Biochemist: The target is an FMN-binding protein from Lachnospiraceae, with this sequence: MYQDGEYTAIAVCEPDEDEDFTAYQLSVTVTIENDKIVALSNITGDGDSQNVSYIRRASEGTSKIKGVSAQILETGTLENIDTVSRATCSSKAILEACRNALDAAKVTQ

The starting design is an 86-residue minibinder: DEDPKDLAEFMAELLRYNVELMAYLLKHRGEPGFREEFKRGVERLYRRWKIAERLAEKYPGNRELADLAEAFRRAYEKYKREYESQ

Predicted starting complex, target first:
């Protein structure tokens, strides 16, 4: 289904009424091997230091909540990924960027 | 499912970055758009102060959350005064 390689993709992270940040663009680099995501790297925002906190919480999680990165890497897929509380929109933006990377990696049929 | 220690660490990180941005904007007052960004930063300090108060009420055994609410309040009042003096 997917061509092996590294794919960089973006998504816009927009806050909802309960989150306290300015909308920003999020980038992620996805490494694909044998139709699985085997690495996520360069999960970065727009350079605003406050957005760094939200991105870190979403990707790395907390002591009680597994981050989006670890959840994705457990199965190598984007299925059944839970968002991280207090960073829900950043969690969704990471997932959307990963989806866009997978879409770019699809083998044309 | 929330851990008050993790919440305090997260709120402390937000306070640090919020204050660092306010100090940067103050040094660049008078540049186009920085007054609007400064105002948004003051409003952000206010909202985070109230969030920290609610967390301290929810987790009264965690002193760090109460200390953070006070720290956000002090930062809000300081930078609100700076904004109003412009």
């Amino acid at each position: 289904m997917y061509q092996d390689g590294e794919y960089t993709a973006i998504a816009v992270c927009e806050p909802d009424e309960d989150e306290d940040f300015t909308a920003y663009q999020l980038s992620v680099t996805v490494t694909i091997e044998n139709d699985k995501i085997v690495a996520l790297s360069n999960i970065t925002g727009d350079g605003d230091s406050q957005n760094v906190s939200y991105i870190r919480r979403a990707s790395e999680g907390t002591s009680k909540i597994k981050g989006v990165s670890a959840q994705i890497l457990e199965t190598g897929t984007l299925e059944n990924i839970d968002t991280v509380s207090r960073a829900t929109c950043s969690s969704k933006a990471i997932l959307e960027a990963c989806r866009n990377a997978l879409d770019a990696a699809k083998v044309t049929q | 499912d929330e851990d008050p220690k993790d919440l305090a660490e997260f709120m402390a990180e937000l306070l640090r970055y919020n204050v660092e941005l306010m100090a940067y904007l103050l040094k660049h007052r008078g540049e186009p758009g920085f007054r609007e960004e400064f105002k948004r930063g003051v409003e952000r300090l206010y909202r985070r102060w109230k969030i920290a108060e609610r967390l301290a009420e929810k987790y009264p055994g965690n002193r760090e959350l109460a200390d953070l609410a006070e720290a956000f309040r002090r930062a809000y009042e300081k930078y609100k005064r700076e904004y109003e003096s412009q």

What is the site like?

Structural biologist: It includes a target helix carrying S53, Y54, R56 and R57. Nearby loops supply an acidic stretch from E17 to D20, polar Q50 and T62, and basic K64 and R86. All structures and outcomes here are computed, not measured.

Biochemist: The starting design is our first template. Its loop residue E2 forms a salt bridge with target R86. What does E2L do to affinity?

Structural biologist: Lowers it, by prediction. No reliable bound structure emerges, perhaps because leucine cannot pair with the arginine's charge.

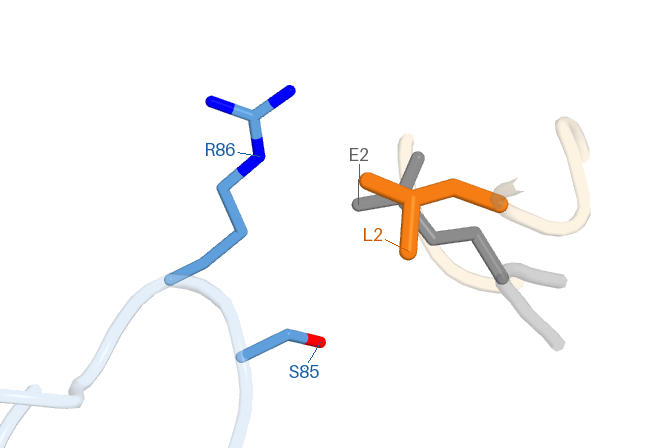
E2L near target S85 and R86, with the old side chain gray, the new one orange and target residues blue. The close-ups each come from a single predicted structure, whose polar contacts are dashed; some don't hold up in repeat predictions, and the text doesn't count them.

Biochemist: D6, in the binder's first helix, rests against target T62 and hydrogen-bonds to S63. Is D6H worth it?

Structural biologist: Probably not; binding is predicted to fall. The binder's placement becomes uncertain. A small acid may suit this basic neighborhood better than a bulkier, mostly neutral ring.

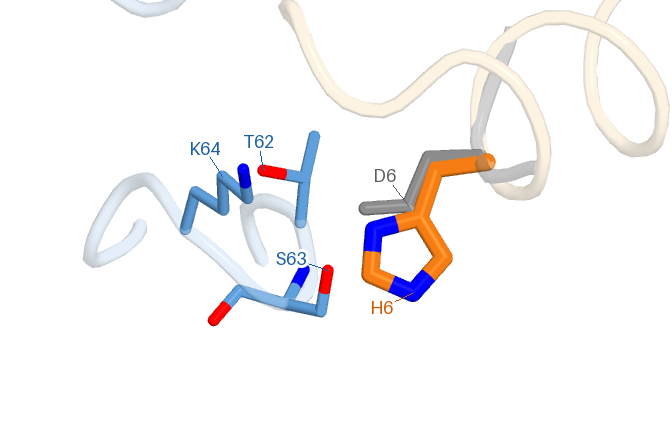
D6H overlaid on the earlier pose, with target T62, S63 and K64.

Biochemist: Y17, on the same helix, lies against target S49. Is the binder improved by Y17D?

Structural biologist: It appears so, with a large predicted gain. D17 makes a backbone hydrogen bond with target Q50 and also bonds to S53, although binder E13 loses touch with target S53, and binder R44 loses its bond to target T22. A short hydrogen-bond acceptor probably fits this polar patch better than an aromatic ring. This design becomes the template.

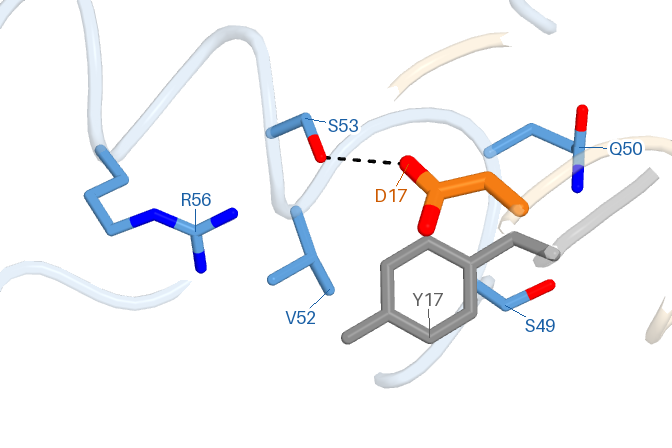
Y17D beside target S49, Q50 and S53.

Biochemist: K5, early in the first helix, has no lasting contact with the target. What does K5E do to affinity?

Structural biologist: Raises it, in the model. E5 forms a salt bridge with target K64, so reversing the charge likely turns an unhelpful neighbor into a partner. K5E joins the template.

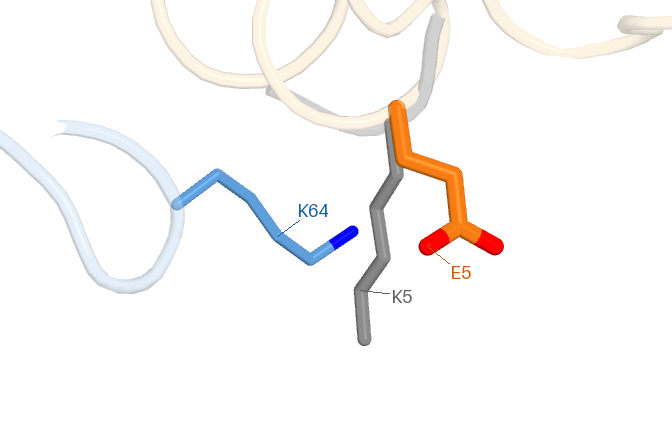
K5E with target K64.

Biochemist: R54, in the binder's second helix, also lacks a steady partner. Is R54K worth making?

Structural biologist: Not for binding; no real change is expected. Lysine keeps the charge and likewise finds no lasting contact. The template retains R54.

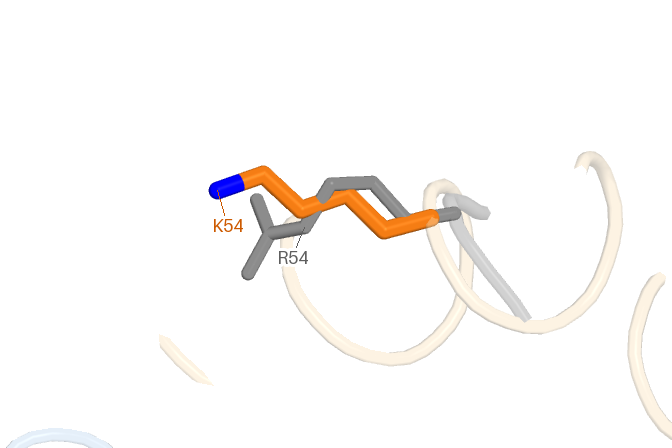
R54K, with no target residue close enough to draw.

Biochemist: Binder E2 pairs with target R86, first-helix L21 leans on target Q50, and second-helix R40 grazes target T22. Is the binder improved by E2R+L21F+R40I?

Structural biologist: It appears not; predicted binding worsens sharply, with no dependable docking. R2 could repel target R86, but the effects of these substitutions cannot be separated.

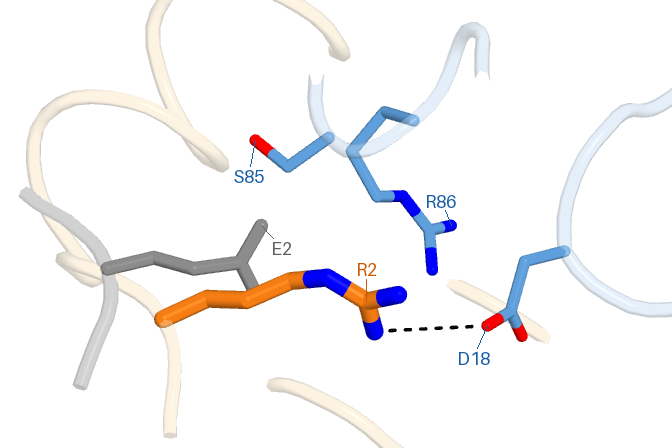
E2R near target D18, S85 and R86.

Biochemist: E9, in the first helix, holds no steady target contact. What does E9A do to affinity?

Structural biologist: Lowers it greatly, according to the prediction. Alanine makes no lasting contact either, so the contacts do not explain the loss.

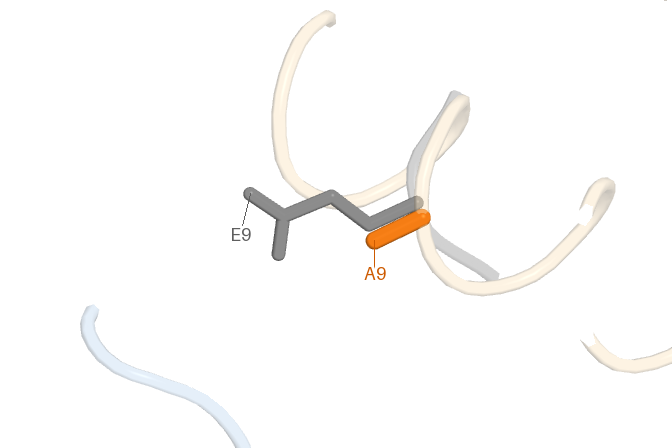
E9A, with no target residue near enough to show.

Biochemist: Next door, binder F10 nestles among target S53, Y54, R57 and R86. Is F10A worthwhile?

Structural biologist: Probably not; binding is predicted to fall steeply, and the complex is poorly defined. A methyl group presumably cannot fill the space the ring occupies against the tyrosine and arginines.

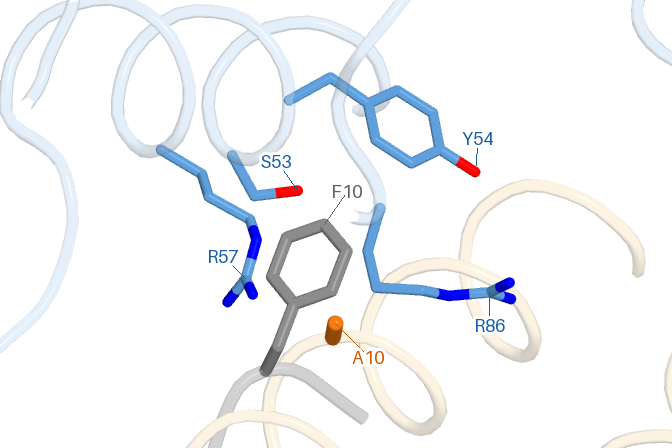
F10A among target S53, Y54, R57 and R86.

Biochemist: One turn along, binder L14 presses against target Y54. Does L14S improve the binder?

Structural biologist: Apparently not; modelled binding is much worse, without a trustworthy arrangement. Small, polar serine likely removes hydrophobic cover from the tyrosine ring.

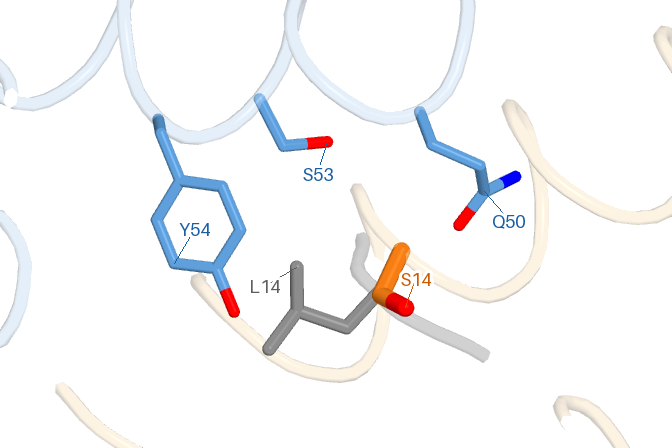
L14S beside target Q50, S53 and Y54.

Biochemist: Binder D6 now makes a salt bridge with target R57 and hydrogen-bonds to T62. On the second helix, R48 bonds to target Q50 and the D20 backbone, while L55 brushes target R86. What does D6E+R48K+L55I do to affinity?

Structural biologist: Lowers it substantially, by prediction. E6 keeps the salt bridge but loses the bond to target T62. K48 keeps the backbone bond and pairs with target D20, but drops Q50, while I55 settles against target R86. Elsewhere, binder R44 loses its salt bridge to target D20, and binder K58 approaches the similarly charged target R86. A disturbed polar network may outweigh the added packing, though no single substitution can be blamed.

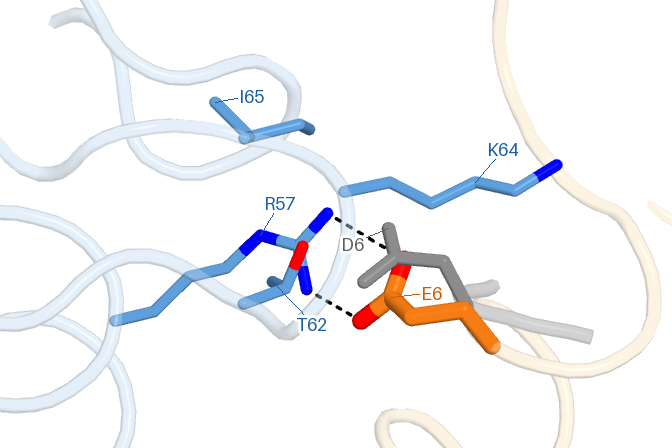
D6E with target R57, T62, K64 and I65.

Biochemist: In the first helix, L7 lies against target R86, while R16 and N18 only skim target S53 and Q50, respectively. Is L7S+R16G+N18V worth it?

Structural biologist: Probably, yes. A gain in binding is predicted. S7 still meets target R86, G16 has no stable contact, and V18 still skims target Q50. Binder R44 trades some contact with target D20 for F21 and T22, and binder R47 settles against target D20. The benefit may come from this shift in the second helix's contacts, but belongs to the set as a whole. All three enter the template.

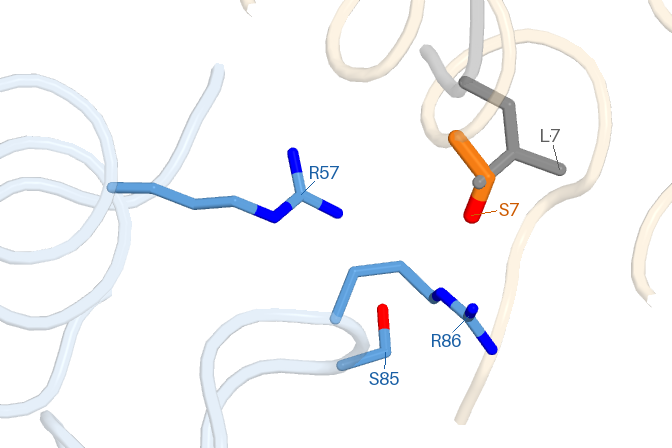
L7S near target R57, S85 and R86.

Biochemist: Binder E13 now bonds to target S53 and pairs with R56, and binder L14 covers target Y54. Second-helix R44 pairs with target D20 and touches F21, T22 and Q50. Is the binder improved by E13W+L14F+R44I?

Structural biologist: It appears not; computed binding drops sharply, and the binder cannot be placed reliably. Lost salt bridges and crowding by larger rings could both contribute.

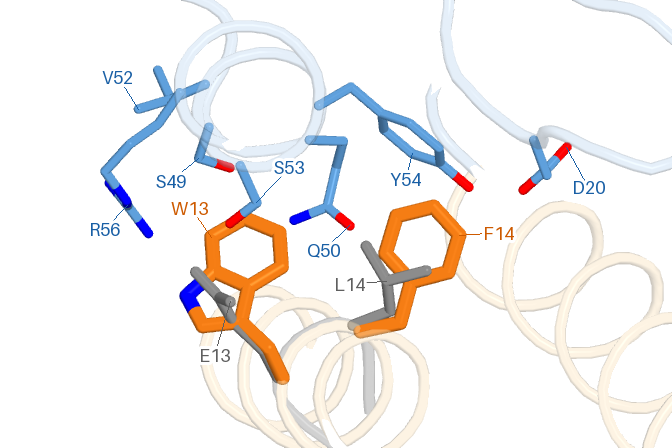
E13W+L14F overlaid on the earlier pose, near target Q50, S53, Y54 and R56.

Biochemist: Binder D6 retains its links to target R57 and T62 and also touches I65. What does D6E alone do to affinity?

Structural biologist: Lowers it, in the model. E6 keeps those contacts and adds packing against target K64, so contacts offer no clear explanation. Since histidine also loses here, aspartate's short reach may matter.

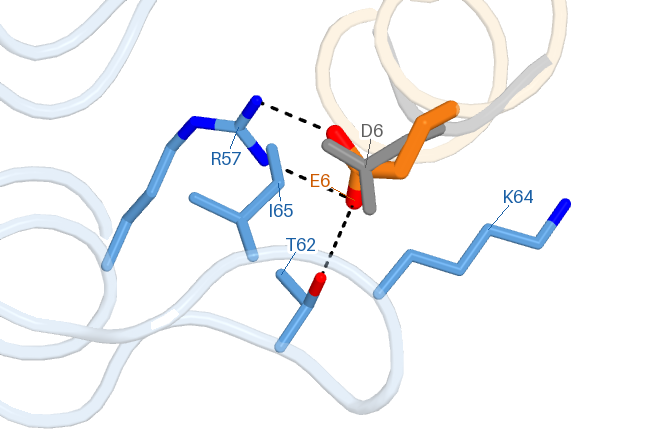
D6E among target R57, T62, K64 and I65.

Biochemist: Binder E2 meets target S85 and R86, and binder L21 meets target Q50. Second-helix I51 lies across target E17, D18 and D20. Is E2M+L21D+I51Q worth trying?

Structural biologist: Probably not; a large loss of binding is expected, with no well-defined complex. Removing a salt bridge while making two packing residues polar may be responsible, though each share is unknown.

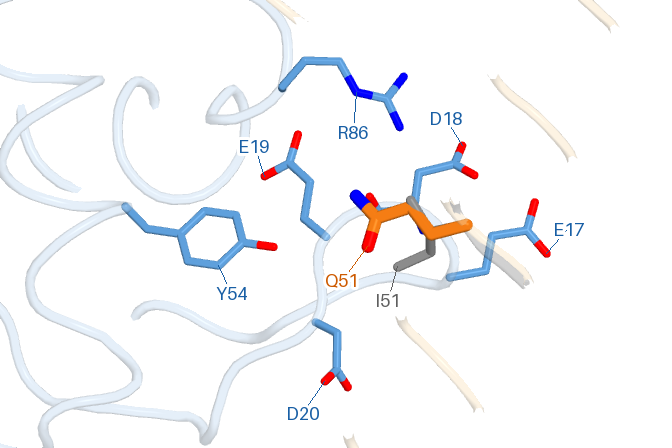
I51Q overlaid on the earlier pose, near target E17, D18, E19 and D20.

Biochemist: Binder D17 hydrogen-bonds with target Q50 and S53. Does D17F improve the binder?

Structural biologist: Apparently not; predicted binding is far worse and the docking uncertain. Phenylalanine's side chain cannot make those bonds, and tyrosine also trails aspartate, suggesting a preference for a small polar residue.

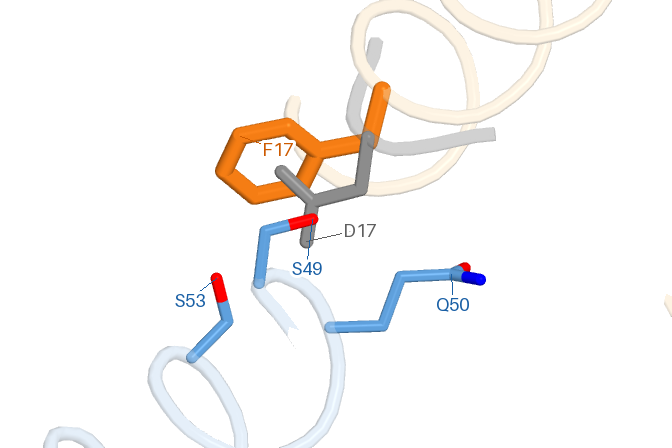
D17F beside target S49, Q50 and S53.

Biochemist: Binder S7 touches target R86, binder E9 has no steady partner, and binder R44 engages target D20, F21, T22 and Q50. What does S7L+E9A+R44T do to affinity?

Structural biologist: Lowers it greatly, by prediction. L7 still meets target R86, A9 remains unengaged, and T44 only hydrogen-bonds to target Q50. Binder D17 shifts its backbone bond to target S49, binder D6 loses its bond to target T62, and binder R47 loses its salt bridge to target D20. A looser hold on D20 is a plausible cause, but E9A alone is very costly in an earlier template, so R44T cannot be singled out.

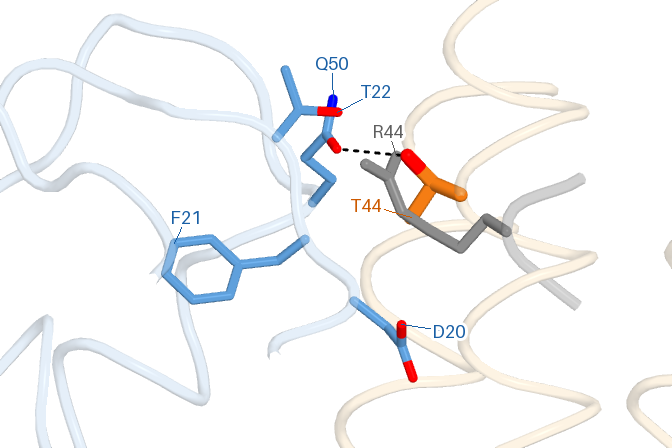
R44T near target D20, F21, T22 and Q50.

Biochemist: Which design comes out best overall?

Structural biologist: The template carrying K5E+L7S+R16G+Y17D+N18V. It has a confidently modelled interface and is predicted to bind far better than the start: DEDPEDSAEFMAELLGDVVELMAYLLKHRGEPGFREEFKRGVERLYRRWKIAERLAEKYPGNRELADLAEAFRRAYEKYKREYESQ

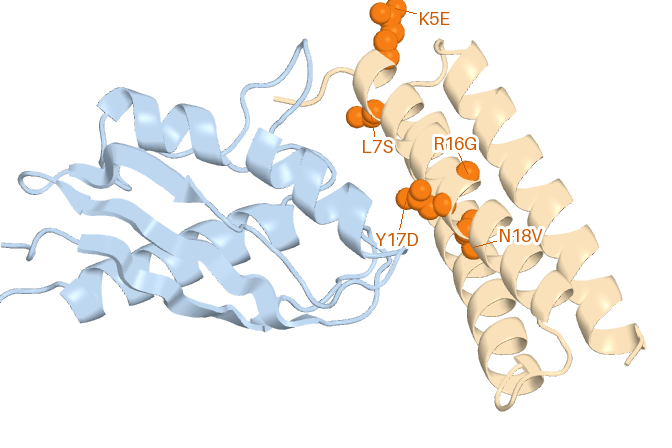
The final complex, with the target pale blue, the binder pale orange and side chains that differ from the start as orange spheres.

Biochemist: What does this target want from a binder?

Structural biologist: The predictions favor a hydrophobic center, with binder F10 and L14 against target Y54, surrounded by complementary charges. On one side, binder acids meet target bases: E2 with R86, D3 and E5 with K64, D6 with R57, and E13 with R56. On the other, binder R44, R47 and R48 converge on target D20, while binder I51 lies along that acidic loop. Binder position 17 favors aspartate, hydrogen-bonding with target Q50 and S53.

On the binder, the predictions argue against shrinking F10 or L14, putting an aromatic ring at 17, enlarging D6 even with its charge intact, or removing the acid at 2. They also favor keeping E9, a reminder that a residue without a steady contact is not necessarily free to change.